The target is a thioesterase family protein from Brevundimonas.

Target sequence: MSRQRRNQGQNTISRHFTHQIRVRWGEVDAQGVVFNANYLIYADVAGTEYYRHLGILAGTIEDLSQTYVVDAHLQFKSPARYDDLLTCTVIPTRVGNSSFQLVIKIARDDTELTQITLTYVRAINGQSTRLSDAFRALIA

Starting minibinder sequence: QGFFRPVLVVNVRFRDPEEVEDGDSLLYAAVALRLHFLRRVAAGQPDRPNERVEIEVDVEEVREALRQ

Computed backbone of the complex, before any changes:
Amino acid sequence: MSRQRRNQGQNTISRHFTHQIRVRWGEVDAQGVVFNANYLIYADVAGTEYYRHLGILAGTIEDLSQTYVVDAHLQFKSPARYDDLLTCTVIPTRVGNSSFQLVIKIARDDTELTQITLTYVRAINGQSTRLSDAFRALIA
Amino acid sequence: QGFFRPVLVVNVRFRDPEEVEDGDSLLYAAVALRLHFLRRVAAGQPDRPNERVEIEVDVEEVREALRQ
């Protein structure tokens, strides 16, 4: 029963972590629709909050400063608009030796607007580098 | 089909992600994506339903854009 105590009412270890983002004026065009590129910024914000949730925020795990996005796959289904309250669900997947993916699902209420899959690789001096055991244990 | 939900699929890829100083590769991917679609708007080209777009990040181009 030691798991999940911090997330009363939640029942999983971070596989369904969520973070909410309010769409601001600076993120939309003249029609009030979010520019496509801003969804990657939302994914970055949600991913950062996911890492904070995992306790990585203090910088004691070096992996993140050596981790790079090598591919971002985006599926734009419906637009977000000014003042929407977006729920971003962050799901780690495919944890490999030096790589992992975050799937970020961005929704308004129950309507999925955009899905983003980020593929990260840890690398030092151009060399793929194994994810630390500490990092792997946290995102598993 | 009639109603909407144009599905646009975009892949943004790095050839050499370590070229990005400070490890901010996701910001660079976002800028590359923005530059691509700003050029599309400037050319008067609307998004198409079910379109697939491949973008390779040009790190030097993004660096220049960020300086401005």

All structures and outcomes here are computed predictions, not laboratory measurements.

## Mutant 1: V12A

Is the V12A mutant predicted to be a stronger binder?

Result: No, it is predicted to be weaker, so the starting design remains the baseline. In the binder's strand, Ala12 keeps the backbone hydrogen bond that Val12 makes with target Ala72, so the contacts do not explain the loss. Alanine's smaller size and lower preference for strands may be responsible.

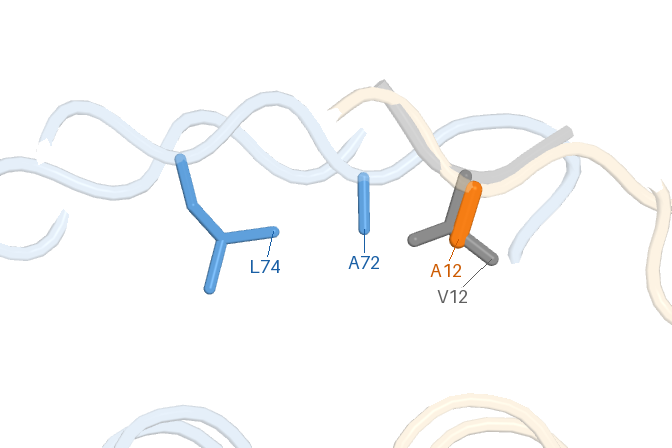
V12A beside target Ala72 and Leu74, with the old side chain gray, the new one orange and target residues blue. In every panel, a dashed line is a polar contact in that particular model; a bond that most other predictions lack is treated as absent in the text.

## Mutant 2: S25V

After the S25V substitution, does predicted binding go down?

Result: No, it stays level, and the baseline stands. Ser25, in the binder's helix, rests against target Tyr68 and hydrogen-bonds to the backbone of target Val69. Valine lacks the hydroxyl for that bond and packs against Val69 instead, perhaps making a roughly even trade.

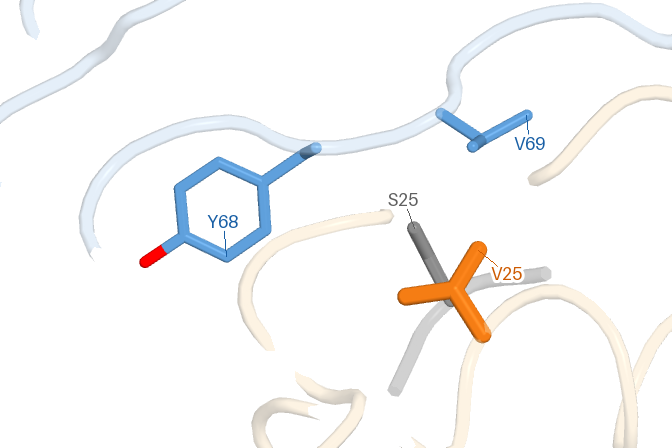
S25V beside target Tyr68 and Val69.

## Mutant 3: L33K

Is L33K predicted to harm or help the complex?

Result: It is very harmful in the model and is dropped. Leu33 in the binder's helix lies against target Ala37, Leu40 and Leu74. With lysine, the binder cannot be placed reliably, probably because burying a charge among these nonpolar side chains is costly.

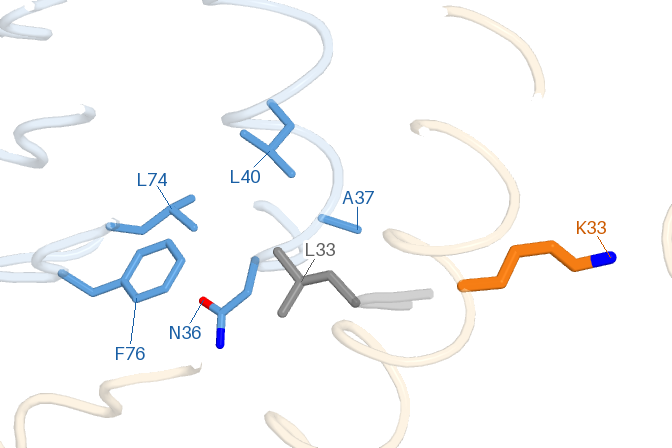
L33K laid onto the baseline pose, with target Asn36, Ala37, Leu40, Leu74 and Phe76.

## Mutant 4: P6F/V12K

Is P6F/V12K expected to bind more strongly?

Result: No, it is predicted to be far weaker, and neither substitution is kept. In the baseline, binder loop residue Pro6 grazes target Phe76 and Lys77, while binder Val12 pairs with the backbone of target Ala72. The mutant has no dependable modelled arrangement. A charge within the strand pairing may be the trouble, but the two effects cannot be separated.

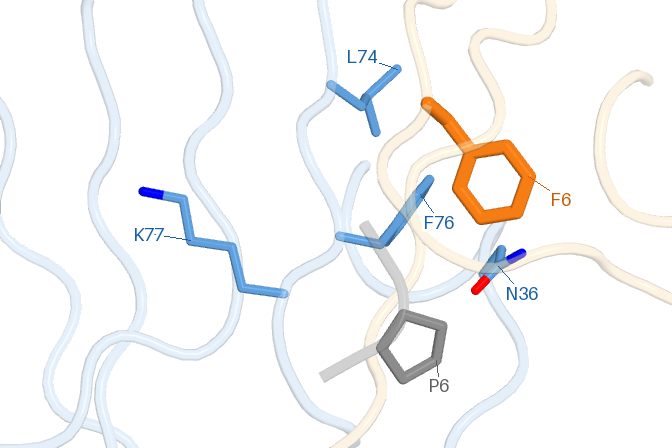
P6F laid onto the baseline pose, with target Asn36, Leu74, Phe76 and Lys77.

## Mutant 5: F14D

Does predicted binding fall after F14D?

Result: Yes, it falls sharply, so the binder keeps Phe14. This strand residue covers target Val69 and Val70 and shares a backbone hydrogen bond with the latter. Aspartate leaves the binder's position uncertain, plausibly because a short, charged side chain cannot replace an aromatic ring over a greasy surface.

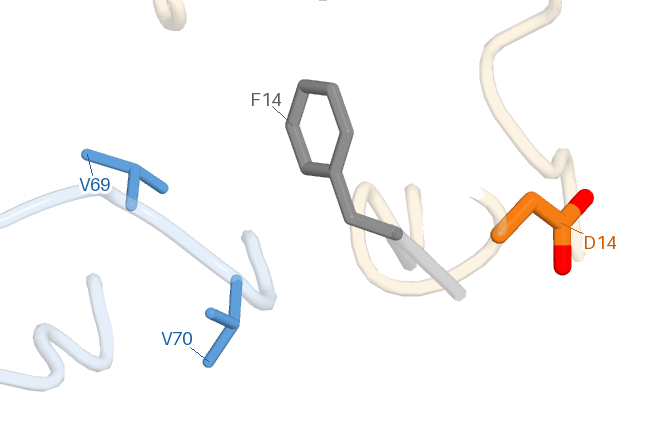
F14D beside target Val69 and Val70.

## Mutant 6: V7G

Is V7G harmful or helpful to the modelled complex?

Result: Helpful, and this mutant becomes the baseline. Binder Val7 only brushes target Phe76, whereas Gly7 forms a backbone hydrogen bond with it. Nearby, binder Phe4 settles against target Phe76 and Lys77, and binder Phe3 gains a backbone hydrogen bond to target Asn36, although the binder's helix loses some contact with target Leu40. Removing valine's branching next to the backbone may let the strand's start and the preceding loop fit better.

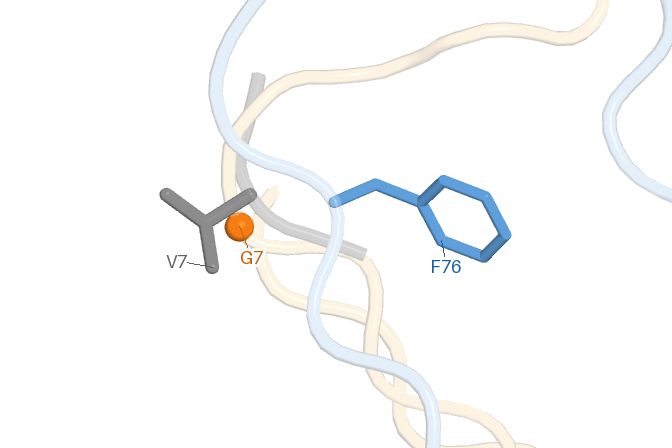
V7G beside target Phe76.

## Mutant 7: N11S

Is the N11S mutant a stronger binder in the prediction?

Result: No, it is predicted to bind about as well and is not kept. Asn11 in the binder's strand hydrogen-bonds to target Asp71 and His73 and leans on the histidine. The shorter serine retains only the bond to His73, suggesting that the other contacts are dispensable.

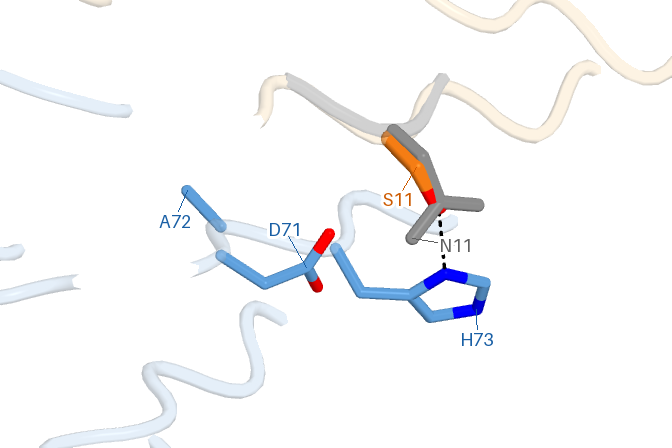
N11S beside target Asp71, Ala72 and His73.

## Mutant 8: R5A/D22P

After R5A/D22P, does computed binding go down?

Result: No, it goes up instead, and both substitutions enter the baseline. Binder loop position 5 skims target Phe76 before and after. In the binder's helix, Asp22 hardly reaches target Ser65, while Pro22 packs against target Ser65, Gln66 and Tyr68. Binder Ser25 also regains its bond to the backbone of target Val69. Proline's rigid, nonpolar ring may suit this early part of the helix, but neither substitution is tested alone.

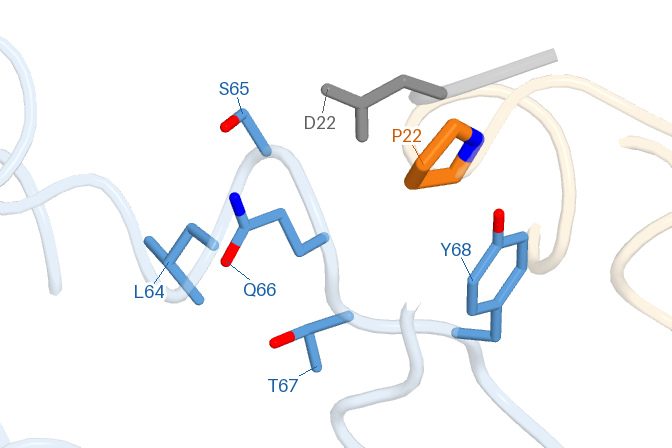
D22P beside target residues Leu64 through Tyr68.

## Mutant 9: G7H

Is G7H expected to harm or help the complex?

Result: Neither; it is roughly neutral, and Gly7 stays in the binder. Histidine makes the same backbone hydrogen bond with target Phe76, though binder Phe4 loses its packing there. Position 7 apparently need not be tiny, and what glycine and histidine share is the absence of valine's branching next to the backbone.

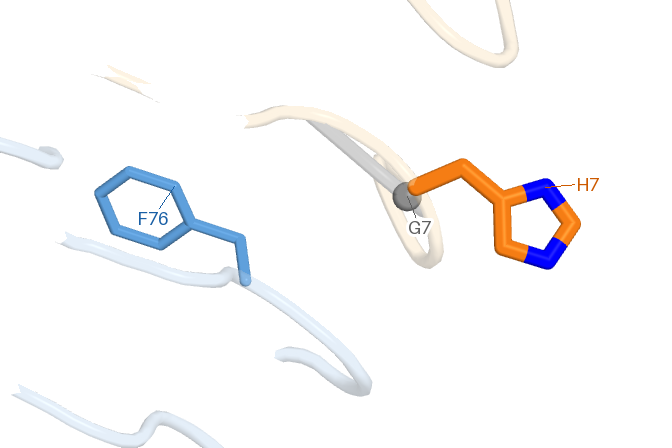
G7H beside target Phe76.

## Mutant 10: G2L/F3H

Is G2L/F3H predicted to be a stronger binder?

Result: No, it is expected to bind about as well, leaving the baseline unchanged. In the binder's opening loop, Gly2 grazes target Val33, and leucine finds no lasting partner. Binder Phe3 rests on target Gln31, while histidine only brushes target Asp29 and Gln31. This tip of the binder seems to contribute little.

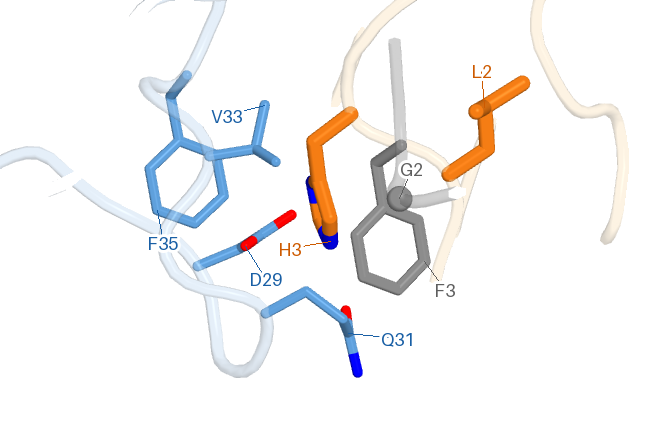
G2L/F3H beside target Asp29, Gln31, Val33 and Phe35.

## Mutant 11: N11R

Does predicted binding drop after N11R?

Result: No, it stays level, and the binder keeps Asn11. Arginine replaces asparagine's hydrogen bonds to target Asp71 and His73 with a salt bridge to Asp71 and packing against both. The charge pairing may only repay the cost of shedding water and restraining a long side chain.

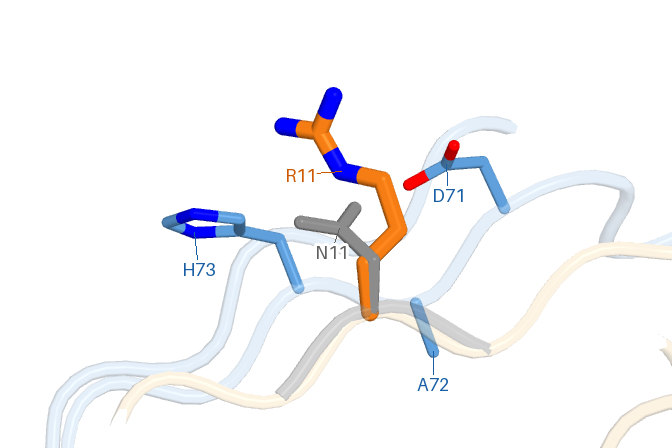
N11R beside target Asp71, Ala72 and His73.

## Mutant 12: A30V

Is A30V harmful or helpful to the predicted complex?

Result: Neither; it is about neutral and is not carried forward. Alanine and valine at this position in the binder's helix both sit against target Leu40 and Ile41. The nonpolar patch seems to accommodate the extra bulk without offering a new partner.

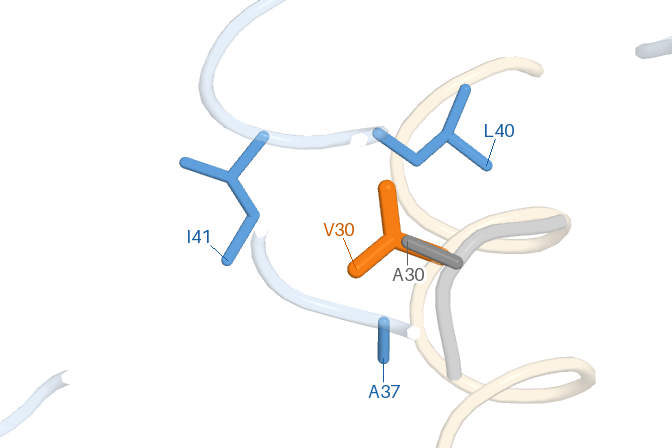
A30V beside target Ala37, Leu40 and Ile41.

## Mutant 13: F4H

Is the F4H mutant expected to bind more strongly?

Result: No, predicted binding is about the same, and the baseline stands. Binder Phe4 spreads across target Phe76, Lys77, Ser78 and Pro79, whereas the smaller, more polar histidine contacts only Phe76. Binder Gly7 also loses its backbone bond to that residue, while binder Leu33 gains contact with target Asn36. Neither the broad loop packing nor the Gly7 bond appears essential.

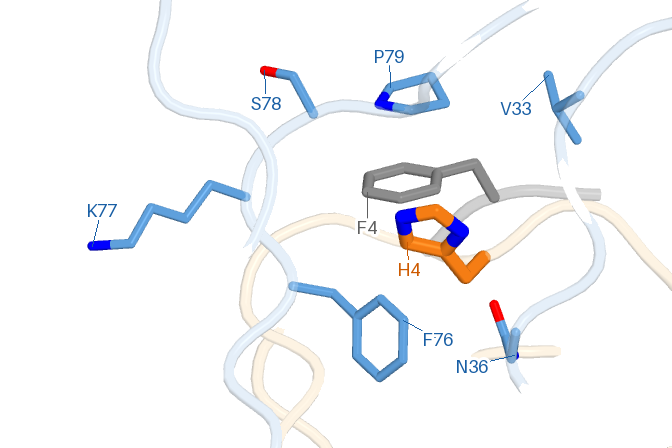
F4H beside target Val33, Asn36 and Phe76 through Pro79.

## Mutant 14: N11L/R13S

After N11L/R13S, does modelled binding go down?

Result: No, it holds level, and neither substitution is kept. Binder Leu11 packs against target Asp71 and His73 but cannot make asparagine's hydrogen bonds. Binder Arg13 only skims target Val70 and Asp71 in this baseline, and serine there hydrogen-bonds to Asp71. The changes may offset each other, or both strand positions may simply be permissive.

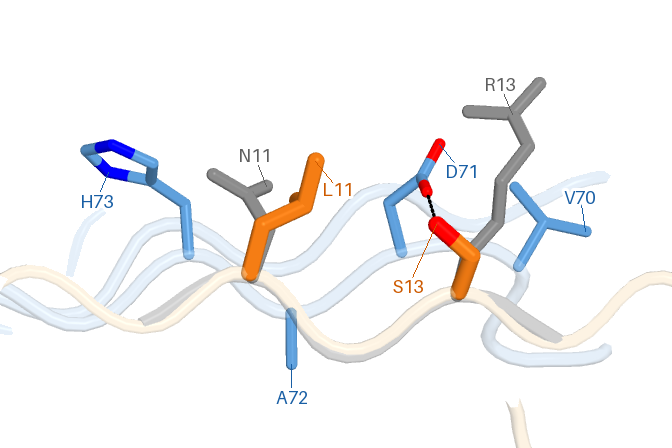
N11L/R13S beside target residues Val70 through His73.

## Mutant 15: S25Q

Is S25Q predicted to be harmful or helpful?

Result: Helpful, and Gln25 joins the baseline. Like serine, it packs against target Tyr68 and Val69 and hydrogen-bonds to the Val69 backbone, so its own contacts do not explain the gain. Elsewhere, binder Phe14 shifts its packing from target Val70 to Val69, binder Glu18 and Ala30 gain packing against target Asn125 and Ala37 respectively, and binder Pro22 leaves target Ser65 and Gln66. The longer polar side chain may preserve the bond while letting the helix settle differently.

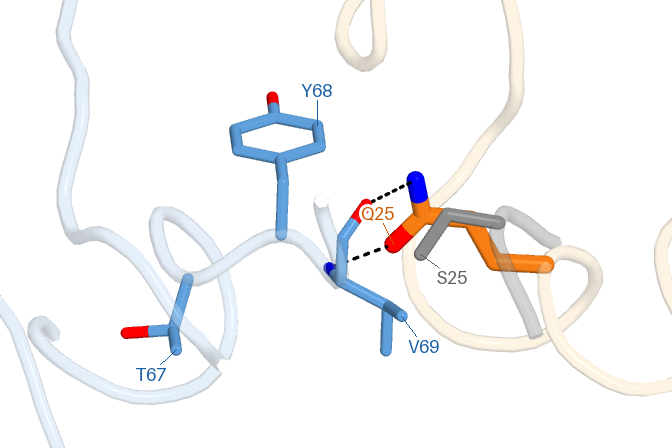
S25Q beside target Thr67, Tyr68 and Val69.

## Mutant 16: P17V

Is P17V a stronger binder in the model?

Result: No, it is predicted to bind about as well, so Pro17 remains in the binder's loop. Both residues lie against target Tyr68 and Val70. A compact nonpolar side chain seems sufficient here, with or without proline's rigidity.

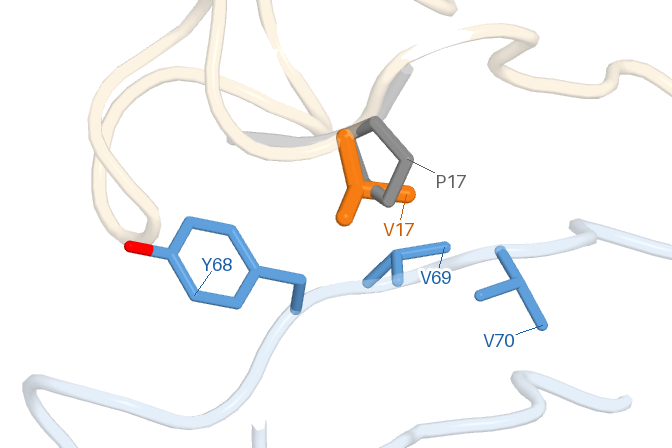
P17V beside target Tyr68, Val69 and Val70.

## Mutant 17: V12I

Does predicted binding decline after V12I?

Result: No, it stays level, and the binder keeps Val12. Isoleucine preserves the backbone bond with target Ala72 and reaches target Leu74, while binder Leu26 loses contact with target Val69. Isoleucine shares valine's branched, strand-favoring shape, which may explain why it is tolerated better than alanine.

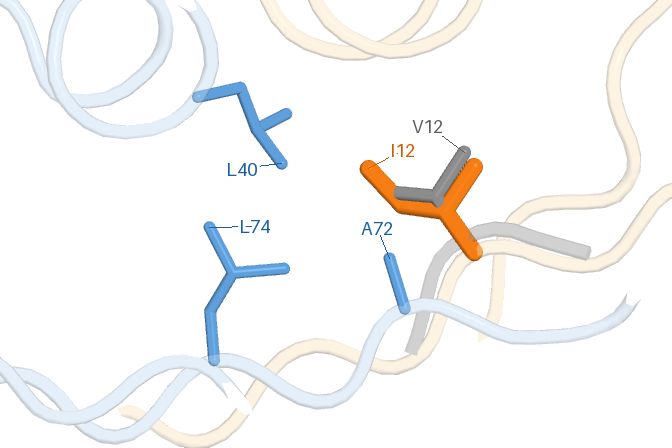
V12I beside target Leu40, Ala72 and Leu74.

## Mutant 18: L26V

Is L26V harmful or helpful to the computed complex?

Result: Neither; it is roughly neutral and is set aside. Leu26 in the binder's helix touches target Asp44, Val69 and Leu118. The shorter valine keeps Asp44 and exchanges the others for target Leu40, suggesting that this largely nonpolar site can be filled in more than one way.

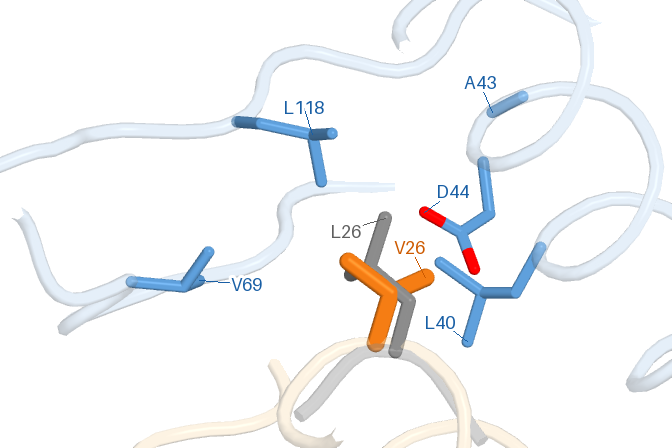
L26V beside target Leu40, Ala43, Asp44, Val69 and Leu118.

## Mutant 19: V12Y/P22M

Is V12Y/P22M predicted to bind more strongly?

Result: No, it is predicted to be far weaker, and the baseline stands. Binder Tyr12 keeps the backbone bond with target Ala72 and adds packing against target Leu40, Ala72 and Leu74, but binder Val10 loses its hold on Leu74. Binder Met22 touches target Ser65 where proline touches target Tyr68, and binder Glu18 loses its bond to target Asn125. Tyrosine may crowd the interface, or losing proline may unsettle the helix; the blame cannot be assigned to either alone.

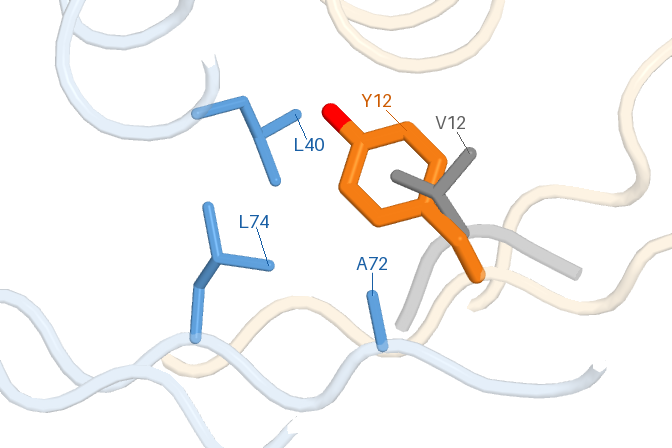
V12Y beside target Leu40, Ala72 and Leu74.

## What this target wants

The best design is mutant 15, which carries R5A/V7G/D22P/S25Q. It has a confidently modelled interface and is predicted to bind far better than the start.

Final sequence: QGFFAPGLVVNVRFRDPEEVEPGDQLLYAAVALRLHFLRRVAAGQPDRPNERVEIEVDVEEVREALRQ

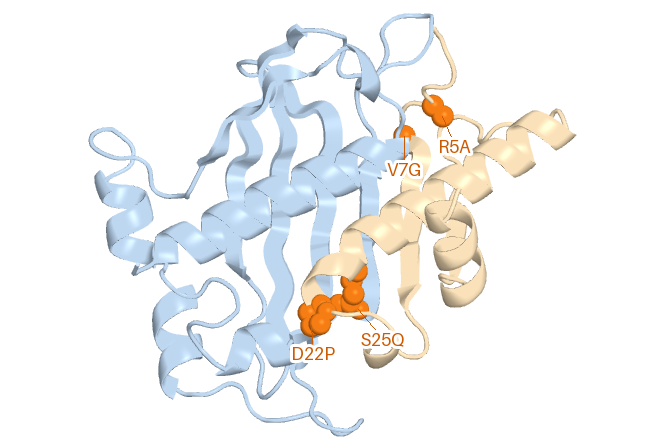
The final complex, with the target pale blue, the binder pale orange and side chains that differ from the start as orange spheres.

The predictions favor a binder strand whose residues 8, 10, 12 and 14 pair backbone to backbone with target Phe76, Leu74, Ala72 and Val70. Nonpolar side chains accompany that pairing in the binder: Leu8, Val10, valine or isoleucine at 12, and Phe14. At binder position 7, glycine fares better than valine, and histidine does about as well as glycine.

Along the binder's helix, they favor leucine at 33 and small to medium nonpolar residues at 26 and 30, facing the target helix around Ala37, Leu40 and Asp44. Near target Tyr68 and Val69, they favor binder Gln25 and also Pro22, whose benefit is seen only together with R5A. Binder positions 2, 3, 4, 11, 13 and 17 tolerate the substitutions tried.

The predictions argue against aspartate at binder position 14, lysine at 33 and alanine at 12. Lysine and tyrosine at 12 are also suspect, though each appears only alongside another substitution. Overall, they favor keeping the strand paired and covering the target's nonpolar patches with uncharged side chains of fitting size.